# Binding a strand edge and its neighbouring loops on a DUF4265 protein

An exposed β-strand offers hydrogen bonds to almost any backbone, so recognition must also draw on the side chains around it. On the DUF4265 domain-containing protein from *Stenotrophomonas*, these are a mixture of aliphatic, aromatic and charged groups, and a binder must cover the nonpolar ones without leaving buried charges unpaired. All structures and binding outcomes described here are computed predictions, not assay results.

Target sequence: MNDRATKVRFALDDGGVEIMHVRLLPDGSLVLDNIPFYAYGVSCGDTIATERDEDGLMFVGVLARGGHSTYRVRLPAFAGDERFLMRWSELEVLGCSYEGSNVGERLLYAVDVPSHAAVAEVYRLLEQGESEGDWEFEEGFYCSPDFISSELH

Starting minibinder, 65 residues: RRRRTLSDLFAGIKEEDAELVSEKDGIKTYKYTSPDGSVTVYFEIPSDEPFSPSNALKIIVEVER

This is the structural model for those sequences.
Amino acid sequence: MNDRATKVRFALDDGGVEIMHVRLLPDGSLVLDNIPFYAYGVSCGDTIATERDEDGLMFVGVLARGGHSTYRVRLPAFAGDERFLMRWSELEVLGCSYEGSNVGERLLYAVDVPSHAAVAEVYRLLEQGESEGDWEFEEGFYCSPDFISSELH
Amino acid sequence: RRRRTLSDLFAGIKEEDAELVSEKDGIKTYKYTSPDGSVTVYFEIPSDEPFSPSNALKIIVEVER
């Protein structure tokens, strides 16, 4: 009835707020339905806990990981979207998706890495683009493949 | 890697690009909407400070689905 239940406020380390969309599942779970552009430590597909206040829903923690990792790619001020899109096929083949943001002086892309994707290769490609001067990148959240490591003990 | 702040990310936004939408309790709130309408940013700035993302006490960003 109230569409505000599909938006959740995420407090950022710098005191700011990112508002993102969540999908309400039939069992009452809230699943993050955006690739985070600014928040750290959370990825699309995570099941989240919230508390309601006078401004709506506020994120208070992750209840279950969806297995996705999050990276952000920020282009130089003079570069257009073709800089990112010319190299996108390499990330797309690995299973990644993206959302774009045109705020401020430089284009910003939020990149989602699904649980089955080779996140180490994604990181290598992003690092290669940075070393070649094509962009800067950062890690929003790395979902470790620790379940494989724990099976090897 | 160094974590980014919203004030650094939005440093190029100027007062002429934003709309003053309220002033209350010594705080001016400015609204910036991206050219394609997909992102809205609010800057809460002390009334006695000039507009700058670096002067904001709080920055709120919302990405449209």
């Amino acid at each position: 009835m109230n569409d505000r239940a599909t938006k959740v406020r995420f407090a950022l380390d710098d005191g700011g707020v990112e508002i993102m969309h969540v999908r309400l599942l039939p069992d009452g779970s809230l699943v993050l339905d955006n690739i985070p552009f600014y928040a750290y430590g959370v990825s699309c597909g995570d099941t989240i806990a919230t508390e309601r206040d006078e401004d709506g829903l506020m994120f208070v923690g992750v209840l279950a990981r969806g297995g996705h990792s999050t990276y952000r790619v920020r282009l130089p001020a003079f570069a257009g979207d073709e800089r990112f899109l010319m190299r996108w096929s390499e990330l797309e083949v690995l299973g990644c998706s993206y959302e774009g943001s045109n705020v401020g002086e430089r284009l910003l892309y939020a990149v989602d890495v699904p649980s089955h994707a080779a996140v180490a290769e994604v990181y290598r490609l992003l690092e290669q683009g940075e070393s070649e001067g094509d962009w800067e990148f950062e890690e929003g959240f790395y979902c470790s493949p620790d379940f494989i490591s724990s099976e090897l003990h | 890697r160094r974590r980014r702040t919203l004030s650094d990310l939005f440093a190029g936004i100027k007062e002429e690009d934003a709309e003053l939408v309220s002033e209350k309790d010594g705080i001016k709130t400015y609204k910036y909407t991206s050219p394609d309408g997909s992102v809205t940013v609010y800057f809460e700035i002390p009334s006695d400070e000039p507009f700058s993302p670096s002067n904001a006490l709080k920055i709120i960003v919302e990405v449209e689905r």

The binder pairs its fourth strand with target Val17 and Ile19 and rests its helix against target Tyr38. Each round is compared with the incumbent, the best design so far, and its substitutions are carried forward only if they improve on it. Residues not marked as the target's belong to the binder.

## The helix and its flanks

In round 1, aspartate in place of Gly12, with leucine in place of Val39, is a predicted gain for binding. Gly12, in the loop after the helix, only grazes target Glu105. Aspartate lies against target Gly104 and Glu105 and hydrogen-bonds to the latter's backbone, despite their like charges. On the third strand, leucine exchanges valine's contact with target Val103 for target Phe37, Tyr38 and Ser101, plausibly burying more nonpolar surface. Either change could be responsible, and both enter the incumbent.

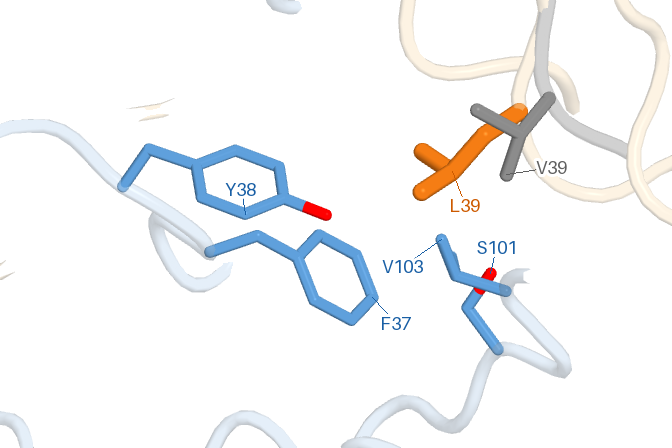
Leucine (orange) in place of Val39 (gray), with target Phe37, Tyr38, Ser101 and Val103 (blue). These views use one predicted model apiece and draw its polar contacts as dashes; the discussion ignores those that don't recur across predictions.

In round 2, isoleucine in place of Arg3, with tryptophan in place of Ile60, greatly weakens predicted binding. The amino-terminal loop loses Arg3's salt bridge to target Asp13 and most of its contact with target Tyr40. On the fourth strand, Ile60 spans target Val17 and Ile19, whereas the bulkier tryptophan meets only the valine.

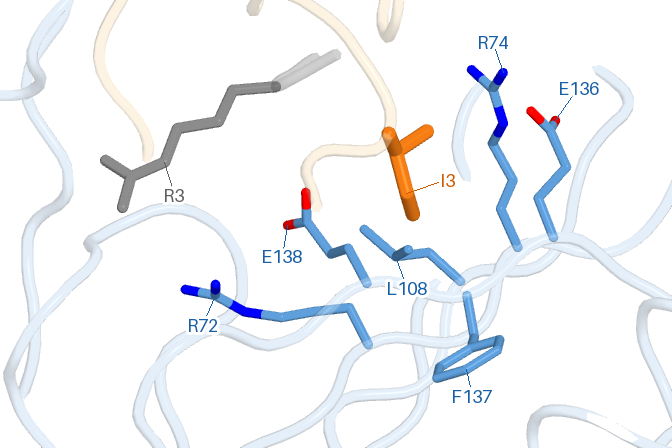
Isoleucine in place of Arg3, the old binder overlaid on the new pose, with target Arg72, Arg74, Phe137 and Glu138.

As I read the prediction for round 3, leucine in place of Phe10, with phenylalanine in place of Glu62, is a large loss for binding. The helix's Phe10 ring rests on target Tyr38 and Val103, which leucine scarcely reaches. Phenylalanine at strand position 62 stays against target Lys7 and Ile19 but cannot reproduce glutamate's salt bridge to the lysine.

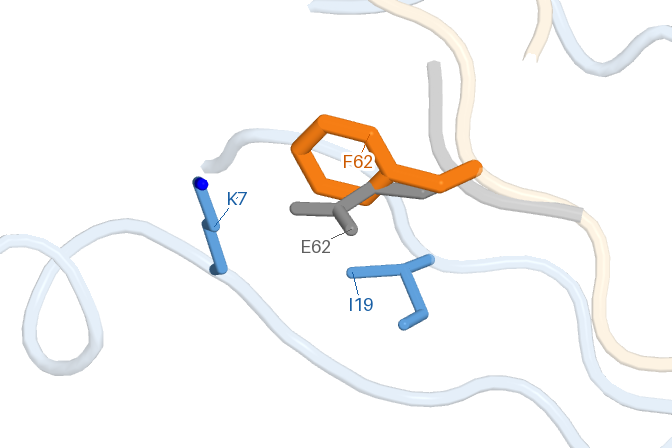
Phenylalanine in place of Glu62, with target Lys7 and Ile19.

Following round 4's lysine in place of Arg4 and asparagine in place of Asp12, the complex shows essentially unchanged predicted binding. Lysine gives up arginine's contacts, including a salt bridge to target Glu136, and approaches the positive target Arg74. Asparagine hydrogen-bonds to target Glu105 without aspartate's repulsion. The effects may cancel, or both may be small.

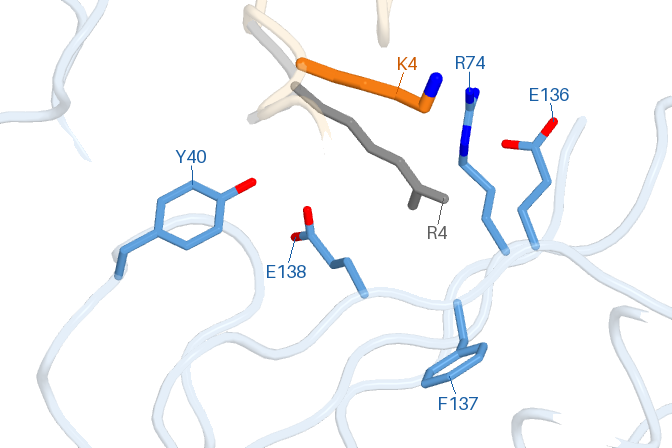
Lysine in place of Arg4, with target Tyr40, Arg74, Glu136 and Glu138.

The round 5 variant, with serine in place of Asp12 and tyrosine in place of Glu62, is predicted to be a far weaker binder than the incumbent. Serine only brushes the target loop that aspartate holds, and tyrosine retains target Ile19 but forfeits the salt bridge to target Lys7. Binder Leu39 also loses its packing.

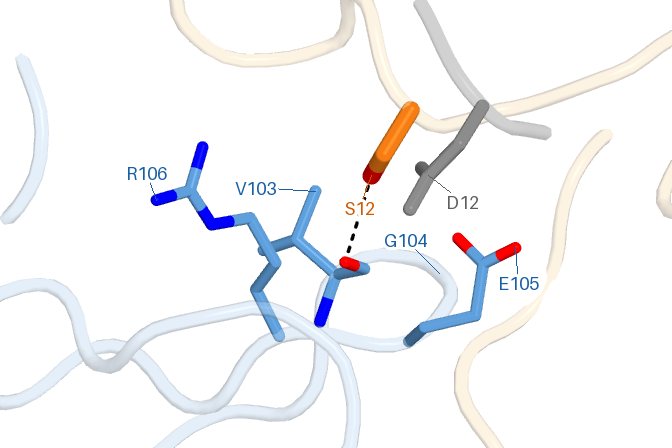
Serine in place of Asp12, with target Val103, Gly104, Glu105 and Arg106.

## The paired strand and the chain ends

In round 6, glutamine in place of Ile59, with leucine in place of Val61, is a large predicted loss for binding. The backbone pairing survives, but position 61 moves from target Tyr38 to target Glu18, and binder Phe10 also leaves that tyrosine. Leucine may be too long for the space where strand and helix converge.

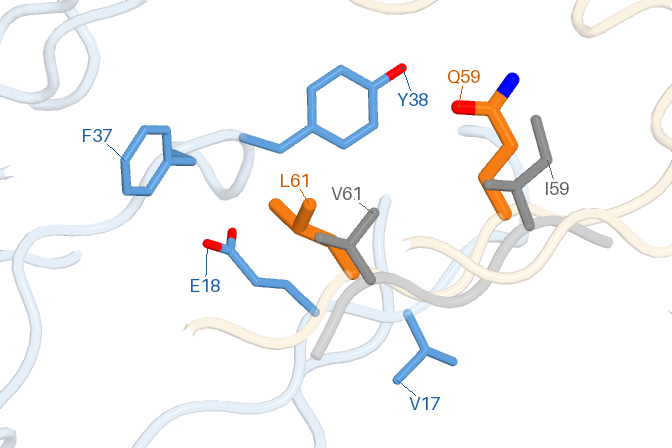
Leucine in place of Val61 and glutamine in place of Ile59, with target Val17, Glu18, Phe37 and Tyr38.

In round 7, tyrosine in place of Arg3, with glutamine in place of Arg65, sharply weakens modelled binding. The arginines form salt bridges to target Asp13 and Asp33, respectively. Tyrosine finds no stable partner and glutamine merely skims target His21, so lost charge pairing at one or both ends is a likely cause.

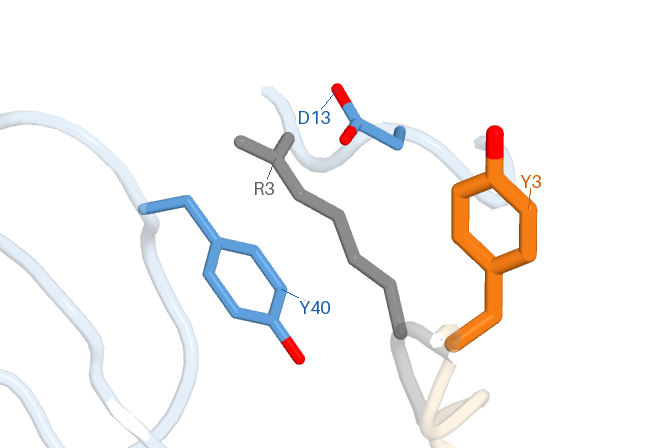
Tyrosine in place of Arg3, with target Asp13 and Tyr40.

In my reading, round 8's valine in place of Ser38, with alanine in place of Val61, makes little difference to predicted binding. Loop position 38 trades a hydrogen bond to target Ser101 for packing against that residue and target Phe37. Alanine preserves both the strand pairing and the contact with target Tyr38, suggesting that a smaller side chain suffices here.

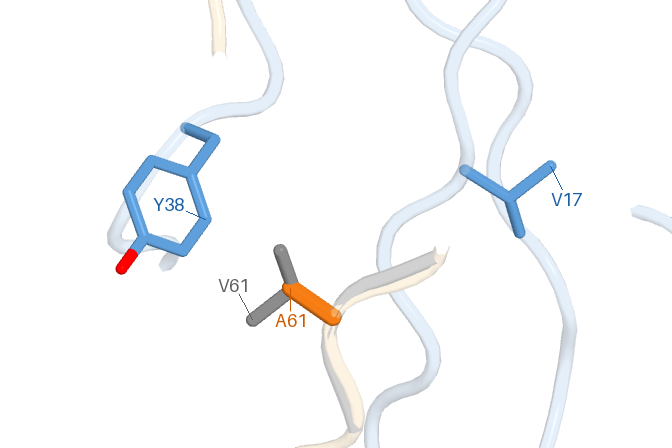
Alanine in place of Val61, with target Val17 and Tyr38.

Following round 9's methionine in place of Leu6 and tyrosine in place of Ile59, the complex shows impaired predicted binding. Leu6 seats the helix on target Leu12 and Tyr38, while methionine lies on another patch, around target Arg74 and Phe137. Tyrosine now reaches target Leu12, Asp14 and Gly16, so either substitution might have displaced the start of the helix.

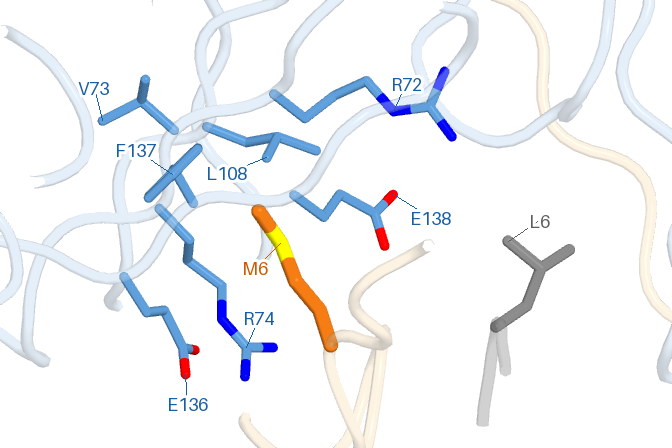
Methionine in place of Leu6, the old binder overlaid on the new pose, with target Arg72, Val73, Arg74, Phe137 and Glu138.

The round 10 variant, with glutamate in place of both Arg4 and Lys58, is computed to bind far more weakly than the incumbent. Glu4 gains a salt bridge to target Arg74 but abandons target Tyr40, Glu136 and Glu138. Glu58 settles against target Val17, which lysine hardly touches. Added negative charge may be unwelcome along this acidic stretch of the target.

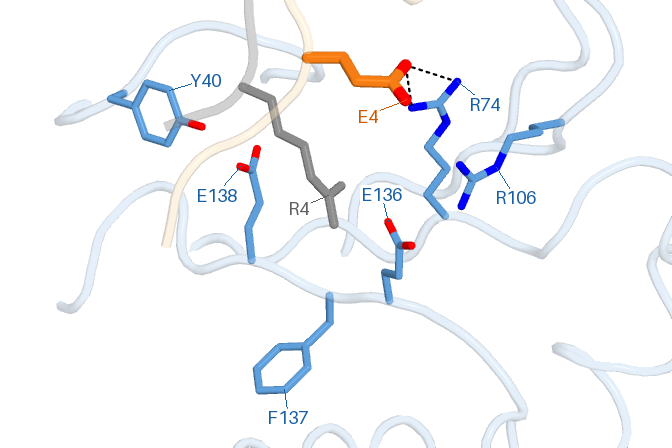
Glutamate in place of Arg4, with target Tyr40, Arg74, Glu136 and Glu138.

In round 11, methionine in place of Arg1, with histidine in place of Val63, is a predicted gain for binding. Histidine keeps valine's backbone pairing and its contacts with target Asn34 and Phe37, adds packing against target Glu18 and Met20, and hydrogen-bonds to target Glu18 and Asn34. Methionine loses Arg1's hydrogen bond to the backbone of target Phe137 and makes no lasting contact. A polar ring in a partly polar site is the likelier explanation, although it is not tested alone. Both substitutions join the incumbent.

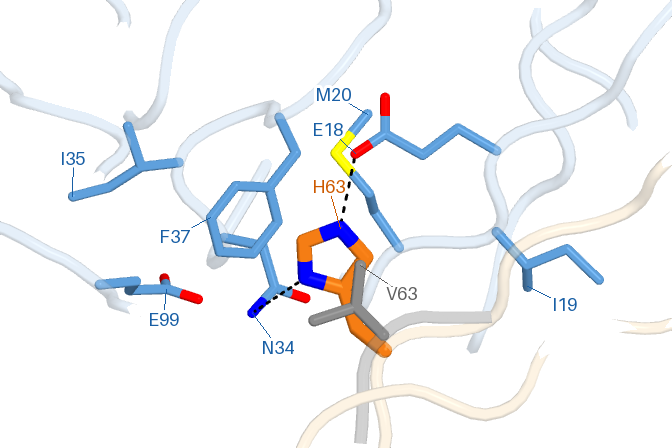
Histidine in place of Val63, with target Glu18, Met20, Asn34 and Phe37.

## The peripheral loops

In round 12, glutamate in place of Arg4, with leucine in place of Glu64, has no appreciable effect on predicted binding. In this incumbent, Arg4 has left its earlier partners and lies near target Arg74 and Arg106. Glutamate turns that like-charge approach into a salt bridge with target Arg74, perhaps too exposed to water to matter. Position 64 remains marginal to the interface.

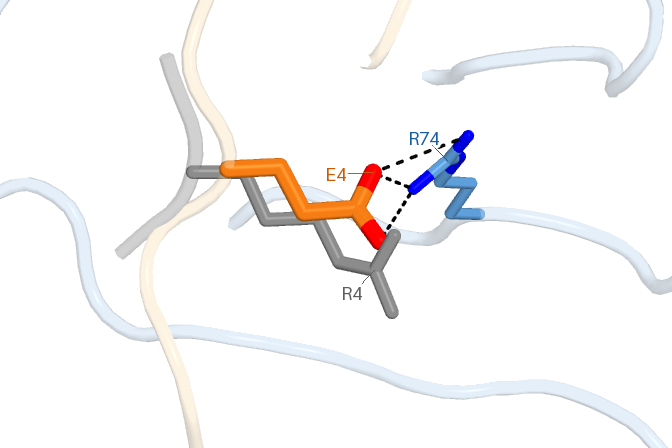
Glutamate in place of Arg4, with target Arg74.

I read round 13, asparagine in place of Asp36 and alanine in place of Ser52, as neutral for predicted binding. Asparagine retains aspartate's contacts with target Asn102 and adds a hydrogen bond to the backbone of target Gly100, without evident benefit. Neither residue at position 52 consistently meets the target.

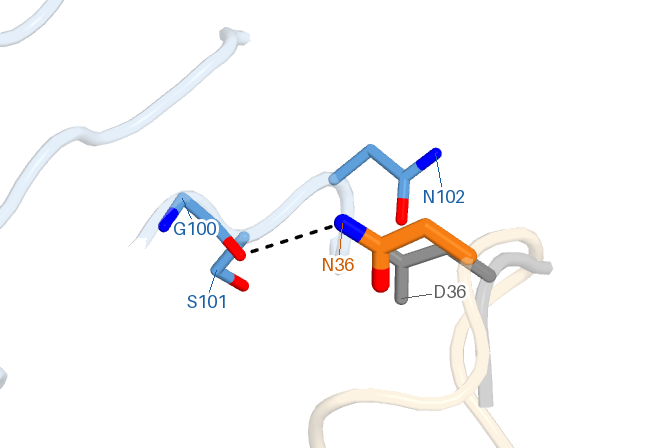
Asparagine in place of Asp36, with target Gly100, Ser101 and Asn102.

## The surface around target Tyr38

Following round 14's methionine in place of Val61 and phenylalanine in place of Glu62, the complex shows impaired modelled binding. Methionine leaves target Tyr38 for target Glu18 and Phe37, and binder Phe10 loses the tyrosine too, as in round 6. The salt bridge to target Lys7 also disappears, so crowding and lost charge pairing may both contribute.

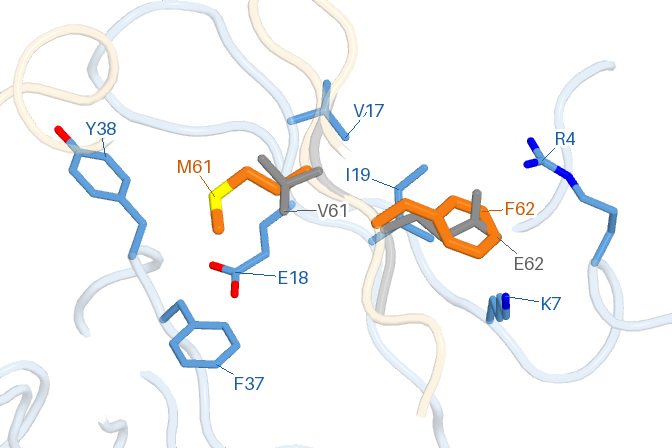
Methionine in place of Val61 and phenylalanine in place of Glu62, with target Lys7, Glu18, Ile19, Phe37 and Tyr38.

The round 15 variant, with threonine in place of Leu6 and arginine in place of Tyr32, is expected to be a weaker binder than the incumbent. Threonine adds a hydrogen bond to target Asp14 but relinquishes target Leu12 and Tyr38. Arginine, on the second strand, stays against target Val103 and bonds to its backbone, while binder Asp36 releases target Asn102. The new polar contacts apparently do not repay the lost packing.

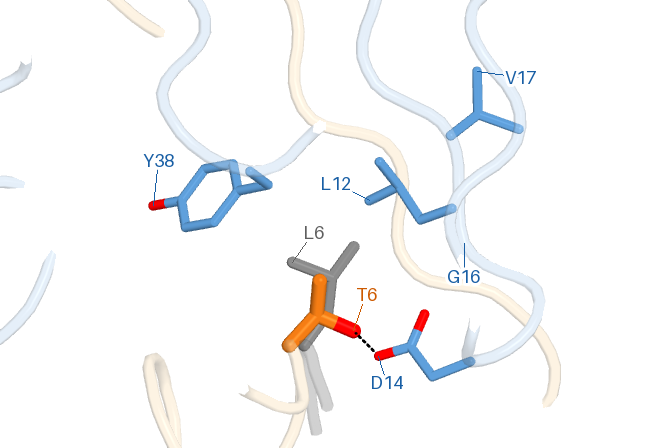
Threonine in place of Leu6, with target Leu12, Asp14 and Tyr38.

In round 16, glutamate in place of both Arg4 and Asp8 is predicted to be binding-neutral. Glu4 removes a like-charge approach but only grazes target Arg74, and helix position 8 makes no persistent target contact with either acid.

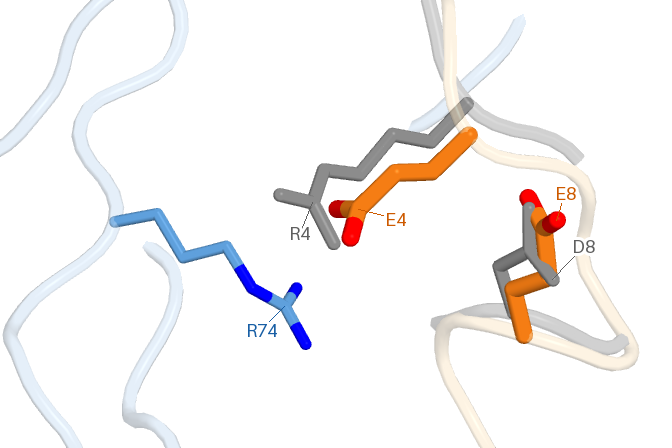
Glutamate in place of Arg4 and Asp8, with target Arg74.

In round 17, glutamate in place of Arg4, with alanine in place of Leu9, has no clear effect on computed binding. Alanine surrenders most of the helix leucine's contact with target Tyr38 and all of it with target Arg74, which now pairs with Glu4. Leu9 may be dispensable, or this salt bridge and a new hydrogen bond from His63 to target Glu99 may compensate.

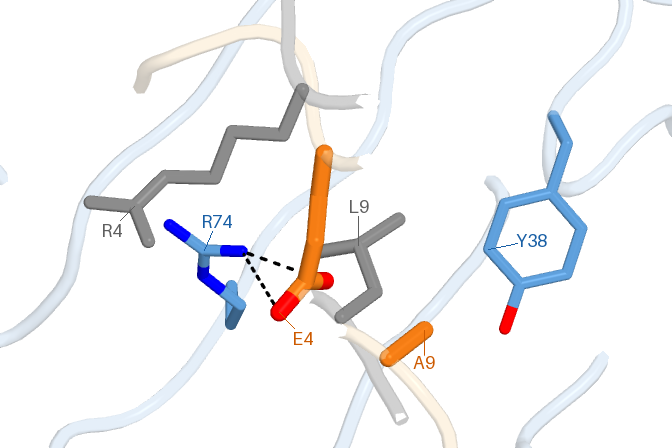
Glutamate in place of Arg4 and alanine in place of Leu9, with target Tyr38 and Arg74.

## The interface as a whole

The best design is the round 11 incumbent, which carries Met1, Asp12, Leu39 and His63 and is predicted to bind far better than the starting minibinder, with a confidently modelled interface.

Final sequence: MRRRTLSDLFADIKEEDAELVSEKDGIKTYKYTSPDGSLTVYFEIPSDEPFSPSNALKIIVEHER

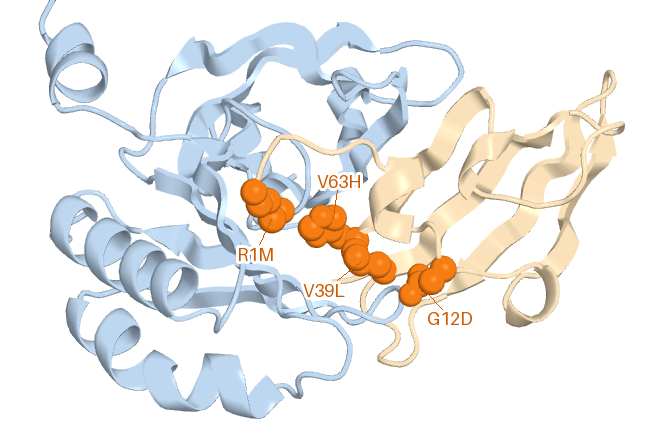
The whole final complex, with the target pale blue, the binder pale orange and side chains that differ from the start as orange spheres.

Because every round changes two residues, preferences at single positions remain inferences. The predictions favor a strand paired with target Val17 and Ile19, bearing isoleucine at 60, a small nonpolar side chain at 61, glutamate at 62 opposite target Lys7, and histidine at 63 to both pack and hydrogen-bond. Beside it, they favor hydrophobic cover of target Leu12, Phe37, Tyr38 and Val103 by Leu6, Phe10 and Leu39, aspartate or asparagine at 12 to bond with target Glu105, and retention of the arginines at 3 and 65.

Positions 8, 9, 36, 38, 52 and 64 tolerate the substitutions tried, as does position 4 in the final design. The changes to avoid are those that accompany predicted losses: larger side chains at 60 or 61, aromatic rings at 62, uncharged residues at 3 or 65, replacement of Leu6, Phe10 or Ile59, and possibly an acid at 58.